Researcher: What surface does this 72-residue minibinder cover on its target, an acetyltransferase protein from Nocardia?

Target sequence: MTEIVLRYAAEEDLPELWAMLRQSASSLGAESEFTVSMRGLREGLFGQTPELSVLVAARVYEVCGMATFYPVYSTWHGRRGIHLEDLYVLPAYRRIGVGSMLVGGLAQVALDRAYTHVRWTVRGRSTGAIDFSGSLGARYVGNTDHYDLSGAELLDAAAETRPPEESR

Starting binder: NEAEELIKKISILIKAMKFLKKSVFKLVNEILDDDDDEDSEDEAQKLQEIFKFIRKILKKEINKLKKALKKQ

The predicted pose of the binder on its target:
């Protein structure tokens, strides 16, 4: 009856996108780490200086899946690409090609921008996510450790360094 | 006829879900714009959960009607 179409997210999608991000975190056992507010997400997606882009696979009444992404530049290869941050498909819409549709959309965005790739990480060695990646023809490119400097340690590091020159 | 009536019912339910999506978004925006405390965030999140629940019910009804239509 109603078809699933690929498009950029609109402001009207905000509550559903928030709910999907929460569901995504829950599916990874990380719901307690999910502290995203709708107000913060609204600003990050649709504010004056958007920080994150979103493609959705949607019916007229429901977002079925989403892909959040941002552009990246590789200093080793001098190439621009897209980093896929989150990919989530509602359980009711799995196994009918929605995930592939979303990544295909990101590939189109990349090609339209003359970028050369779409890149993502797989959390927790999920065999489902690894299999999906391989089915798209994605290539494993290595393991990278991630570090975070935050809280008091961020403040301490800043205090030990002369501030950058200020604009007057 | 029966087929036409089933199609009309499905169309009404789809329109109802579209209206609810727009209404929930308008309410969420008003809540978030009115105050930026945690009560406002919690209220907005609860509205989306309620919409999700209602949509699930309406989708189940649409599926029943679609099955009946195919048997015509």
């Amino acid at each position: 009856m109603t078809e699933i179409v690929l498009r950029y997210a609109a402001e009207e999608d905000l509550p559903e996108l928030w709910a999907m991000l929460r569901q995504s975190a829950s599916s990874l056992g990380a719901e307690s780490e999910f502290t995203v507010s709708m107000r913060g997400l609204r600003e990050g997606l649709f504010g004056q200086t958007p920080e994150l882009s979103v493609l959705v696979a949607a019916r007229v009444y429901e977002v079925c899946g989403m892909a959040t992404f941002y552009p990246v530049y590789s200093t080793w290869h001098g190439r621009r690409g897209i980093h896929l941050e989150d990919l989530y498909v509602l359980p009711a819409y799995r196994r009918i090609g929605v995930g592939s549709m979303l990544v295909g959309g990101l590939a189109q965005v990349a090609l339209d921008r003359a970028y050369t790739h779409v890149r993502w990480t797989v959390r927790g060695r999920s065999t489902g996510a690894i299999d999906f990646s391989g089915s798209l023809g994605a290539r494993y490119v290595g393991n990278t450790d991630h570090y975070d400097l935050s809280g008091a340690e961020l403040l301490d590091a800043a205090a030990e360094t002369r501030p950058p020159e200020e604009s007057r | 006829n029966e087929a036409e009536e089933l199609i009309k019912k499905i169309s009404i339910l789809i329109k109802a879900m579209k209206f609810l999506k727009k209404s929930v978004f308008k309410l969420v925006n008003e809540i978030l714009d009115d105050d930026d405390d945690e009560d406002s965030e919690d209220e907005a999140q609860k509205l989306q959960e309620i919409f999700k629940f209602i949509r699930k019910i309406l989708k189940k009804e649409i599926n029943k009607l679609k099955k009946a239509l195919k048997k015509q």

Modeller: Its two helices cover a mostly helical surface, where the target offers acidic E12, D13, E16 and E62, basic R39 and R42, and nonpolar footholds at P15, W18, M38 and Y61. Every structure and outcome here comes from computation, with no affinity measured.

Researcher: With the starting binder as the reference, what does N29A do?

Modeller: The mutant performs about the same in silico, so the reference stays. N29, in binder helix 1, hydrogen-bonds to target R42, which alanine only grazes. That bond appears dispensable.

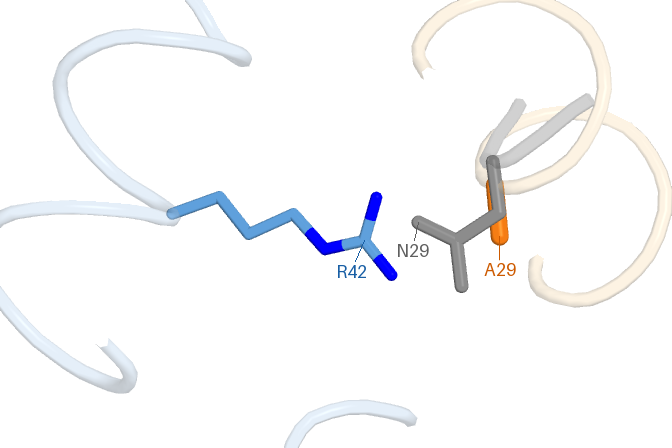
N29A beside target R42, with the old side chain gray, the new one orange and target residues blue. Each close-up shows one of several predicted models, with close polar atoms joined by dashes; only those that persist from model to model count as bonds in the text.

Researcher: And S40Q?

Modeller: It is expected to be a weaker binder. Glutamine in helix 2 hydrogen-bonds to target R39, which serine hardly reaches, but binder loop residues D35 and D36 lose their hold on that arginine. The new bond may displace more useful ones.

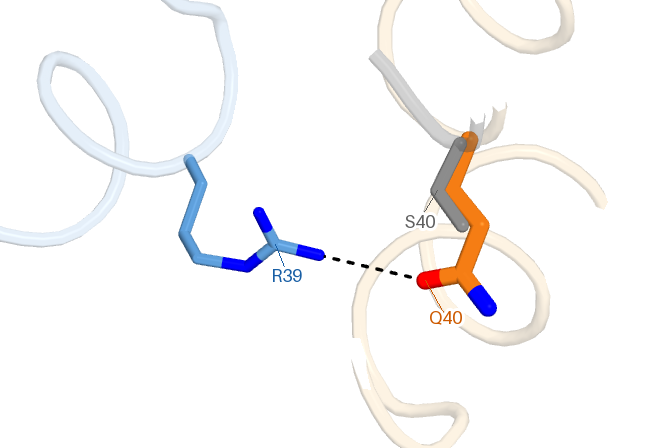
S40Q beside target R39.

Researcher: What about K21R+F25Y+V28A+E41K?

Modeller: This underperforms badly in silico, with no reliable placement on the target. In the reference, binder K21 pairs with target D13 and E16, while binder E41 engages the backbone of target M38 and R39 and pairs with R39's charge. Reversing E41's charge is a plausible cause, though it isn't isolated.

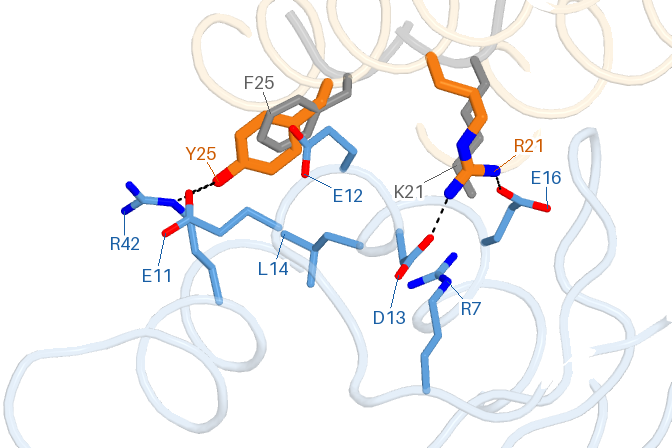
K21R and F25Y with target R7, E11, E12, D13, L14, E16 and R42.

Researcher: How does I14F+L32P+D33I+E41K fare?

Modeller: A much weaker binder is expected, and its pose is uncertain. Besides reversing E41, it removes binder D33's salt bridge to target R42 and replaces L32, which nestles against target M38, R39 and R42. Proline could also distort helix 1.

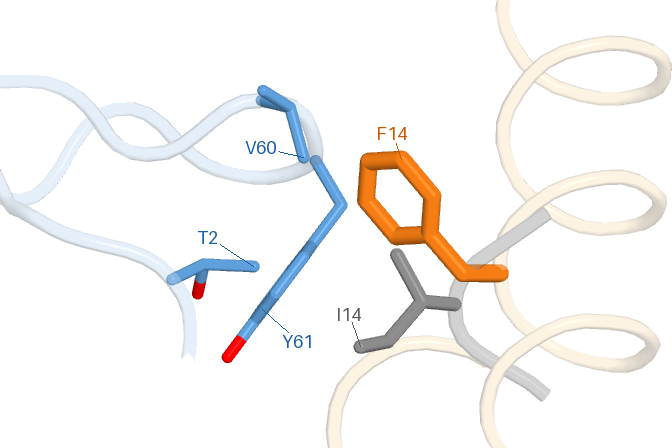
I14F near target T2, V60 and Y61, with the mutant laid onto the reference pose.

Researcher: What happens with K18V+F25W+D35G+R55K?

Modeller: It outperforms the start in silico and becomes the reference. In helix 1, V18 keeps target V60 and adds Y61, while the larger W25 keeps target E11 and E12 and adds L14. Binder G35 retains the backbone bond to target R39, and binder K55 the salt bridges to target E16 and E62. Extra nonpolar packing may explain the gain, but no single mutation can be credited.

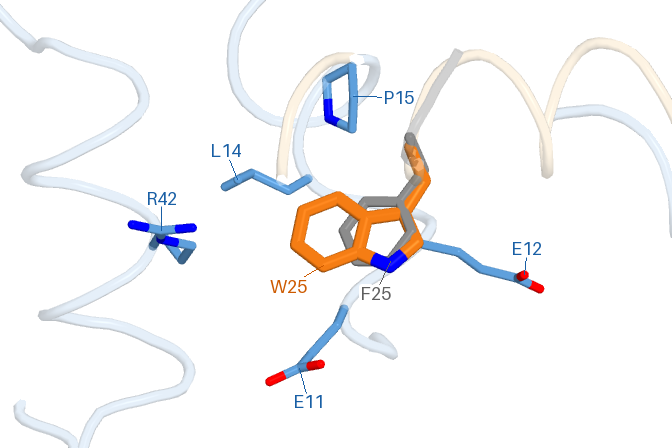
F25W with target E11, E12, L14, P15 and R42.

Researcher: And K21P+E41F+K52M+K55R?

Modeller: In silico it underperforms severely, without a dependable pose. Binder K21's salt bridges and E41's hydrogen bonds need the original kinds of polar group, and proline may break helix 1. K55R merely restores the starting residue, so it seems a less likely cause.

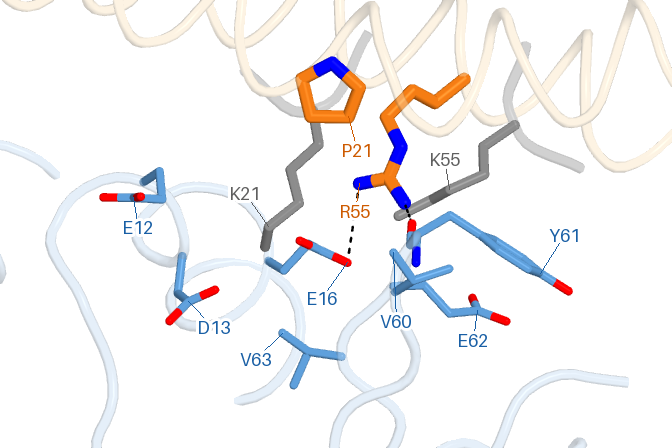
K21P and K55R with target residues including D13, E16, Y61 and E62.

Researcher: What does V28I change?

Modeller: Predicted binding is about level, and the mutation isn't kept. Isoleucine in helix 1 preserves the contact with target P15 and reaches M38, without evident benefit.

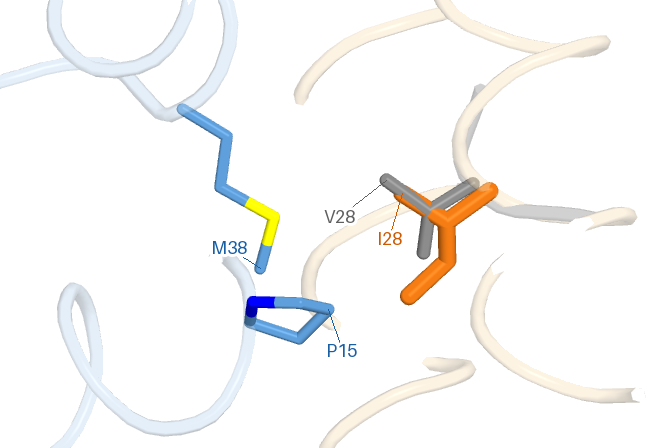
V28I beside target P15 and M38.

Researcher: How about D42A?

Modeller: It is expected to be a far weaker binder. Neither side chain at this helix 2 position steadily touches the target, yet contacts elsewhere with target T2, S37 and R39 disappear. The effect may be indirect, through the binder's shape or seating.

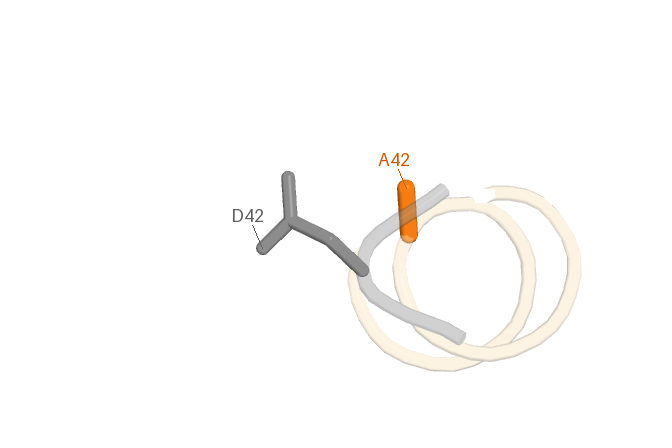
D42A, with the old binder laid onto the new pose and no target residue close enough to draw.

Researcher: And K70A?

Modeller: The mutant underperforms by a wide margin in silico. Near the end of helix 2, neither lysine nor alanine makes a lasting target contact, so the contacts don't explain this.

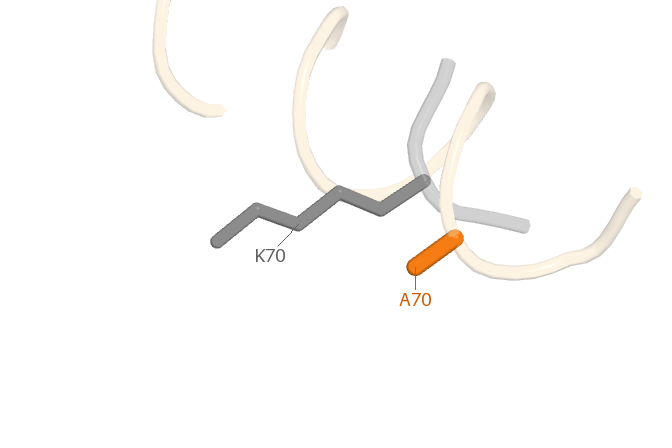
K70A, with the old binder laid onto the new pose and no target residue nearby.

Researcher: What comes of F53V?

Modeller: It roughly matches the reference in silico and isn't adopted. This helix 2 position stays off the target with either residue, and its ring seems unnecessary.

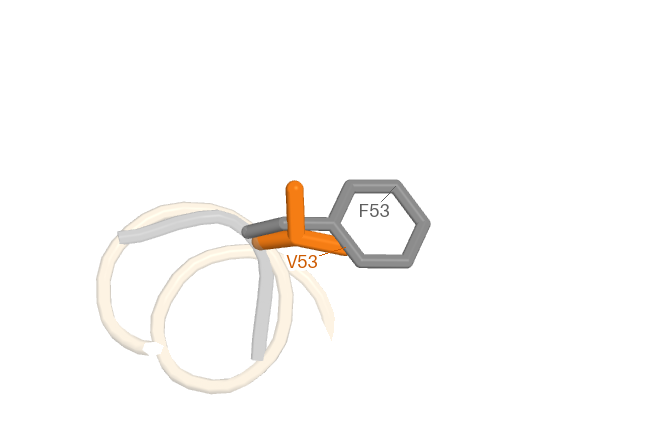
F53V, with no target residue close enough to draw.

Researcher: What about I14Y+V24M+E49M+K59N?

Modeller: The prediction is a much weaker binder. Binder Y14 exchanges target T2 for M1, and M24 still rests on target P15, but binder M49 and N59 make no steady contact. Losing K59's salt bridge to target E62 may matter, despite a new bridge between binder D37 and target R39.

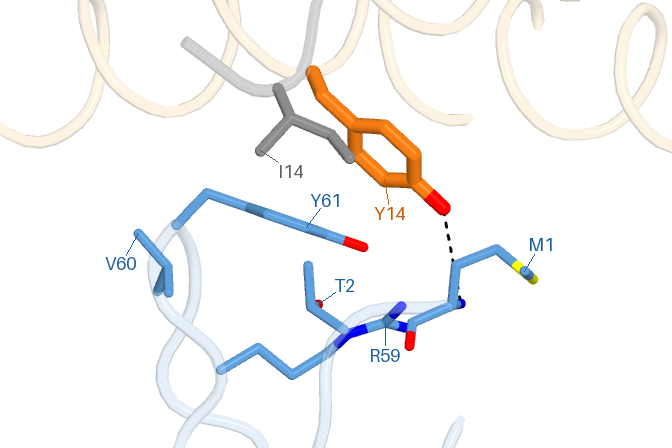
I14Y with target M1, T2, R59, V60 and Y61.

Researcher: How does N29P do?

Modeller: It underperforms heavily in silico, with no trustworthy pose. Since alanine is tolerated here, losing the hydrogen bond to target R42 is an unlikely explanation. Proline lacks the backbone hydrogen a helix needs and probably disrupts helix 1.

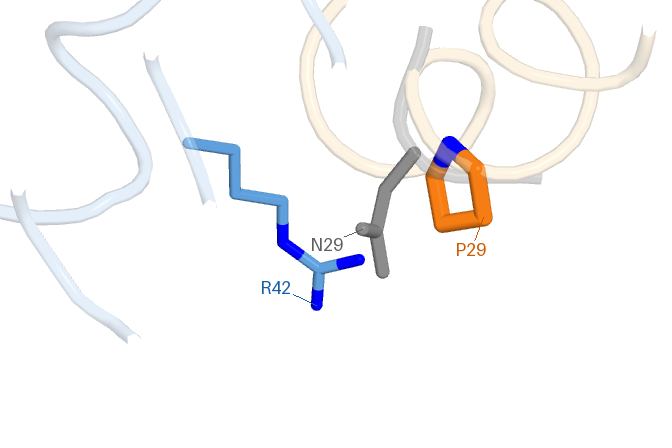
N29P beside target R42.

Researcher: And V24G+V28I+Q45K+K52A?

Modeller: This is expected to be a far weaker binder. Glycine gives up V24's contact with target P15 and may loosen helix 1. Binder K45 keeps target W18 but loses M38 and brings positive charge near target R22. V28I is neutral alone, which points toward the other mutations.

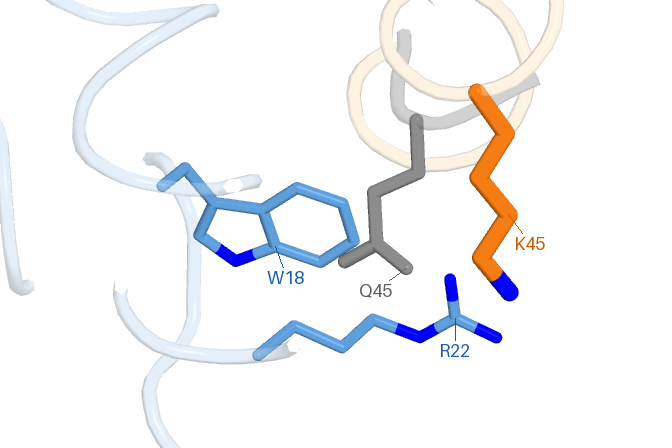
Q45K near target W18 and R22, with the old binder laid onto the new pose.

Researcher: What does S11E do?

Modeller: It is expected to be a stronger binder and becomes the reference. Neither serine nor glutamate at this helix 1 position holds a steady target contact, leaving the gain unexplained by the interface.

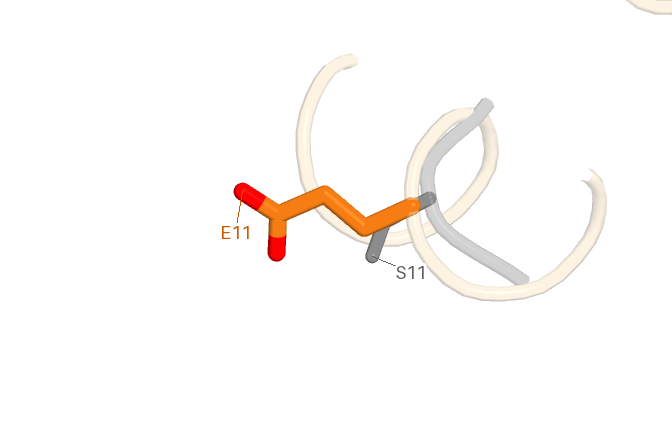
S11E, with no target residue near enough to show.

Researcher: And F51Q?

Modeller: This mutant outperforms the reference in silico and replaces it. Glutamine in helix 2 just brushes target P15 and E16, where phenylalanine has no steady contact in the preceding reference. Binder K21 gains packing against target D13 and E16 while leaving Y61, so the benefit may come from better seating on that acidic patch.

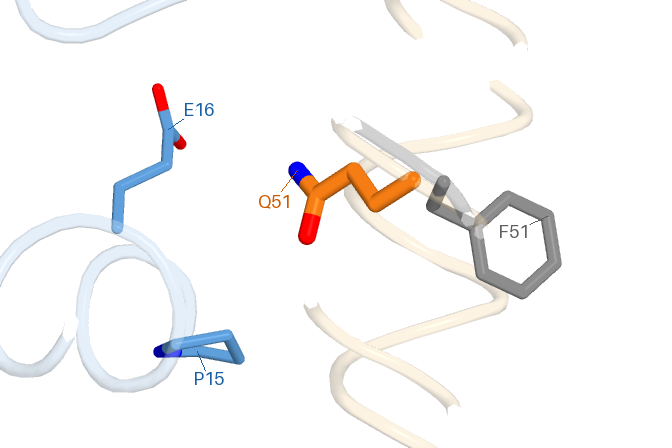
F51Q beside target P15 and E16.

Researcher: How does K22R+D33E+Q45F+K55E compare?

Modeller: It underperforms sharply in silico. Binder R22 still only skims target E12, binder E33 keeps the bridge to target R42, and binder F45 lies against target W18 and R22. The likeliest problem is K55E, which replaces salt bridges to target E16 and E62 with like charges side by side.

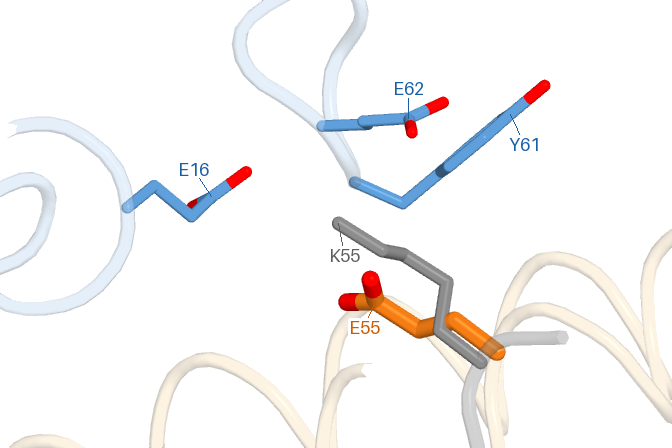
K55E with target E16, Y61 and E62.

Researcher: What about L32V+A44M+Q48R+K66F?

Modeller: A far weaker binder is predicted. V32 keeps leucine's contacts, and binder M44 and F66 settle onto target M38 and M1, respectively. However, R48 abandons glutamine's contacts with target P15, A19 and M38 for W18, close to the target's positive R22. That repulsion may contribute, along with binder K21's reduced packing.

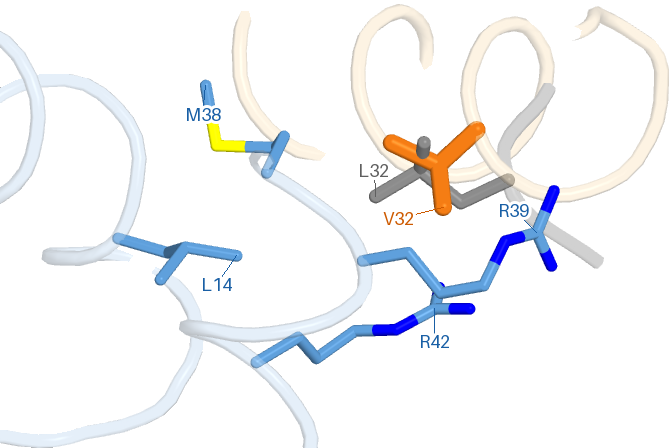
L32V with target L14, M38, R39 and R42.

Researcher: And V28L+A44Y+Q45N+K59R?

Modeller: In silico, it underperforms greatly. Binder L28 presses against target P15 and M38, which Y44 only grazes. The shorter N45 loses target W18, and binder R59 fails to keep lysine's salbridge with target E62. Those losses may outweigh the added packing.

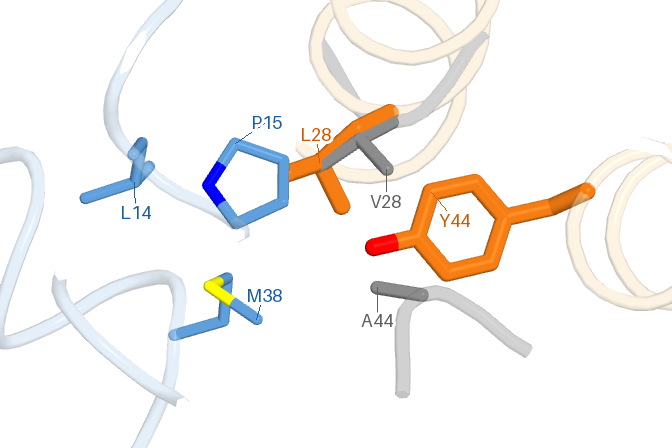
V28L and A44Y with target L14, P15 and M38.

Researcher: Which design is best overall?

Modeller: The one carrying S11E+K18V+F25W+D35G+F51Q+R55K. It is expected to be a much stronger binder than the start, and its interface is confidently predicted.

Its sequence: NEAEELIKKIEILIKAMVFLKKSVWKLVNEILDDGDDEDSEDEAQKLQEIQKFIKKILKKEINKLKKALKKQ

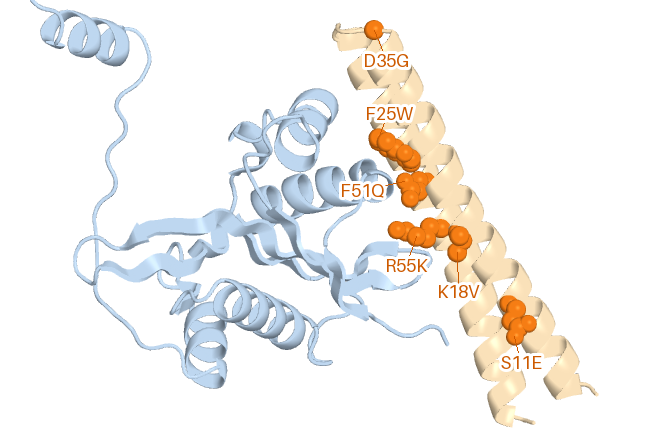
The whole final complex, with the target pale blue, the binder pale orange and side chains that differ from the start as orange spheres.

Researcher: What does this target want from a binder?

Modeller: The predictions favor matching its charged patches. Binder lysines at 21, 55 and 59 meet the acidic patch formed by target D13, E16 and E62. On the basic side, an acid at binder 33 pairs with target R42, and binder E41 hydrogen-bonds to the backbone of target M38 and R39.

They also favor a nonpolar face on helix 1: M17 and V18 against target Y61, V24 against target P15, W25 reaching target L14, and L32 against target M38. On helix 2, neutral Q45 and Q48 cover the area around target W18 and A19. Glutamate at binder 11 and glutamine at 51 help despite little direct contact.

The predictions disfavor proline in helix 1, charge reversal at binder 41 or 55, and positive side chains near target R22, though much of that evidence comes from combined mutations. Added contacts alone don't ensure a gain, and positions off the interface aren't automatically free: alanine at binder D42 or K70 is predicted to be very costly.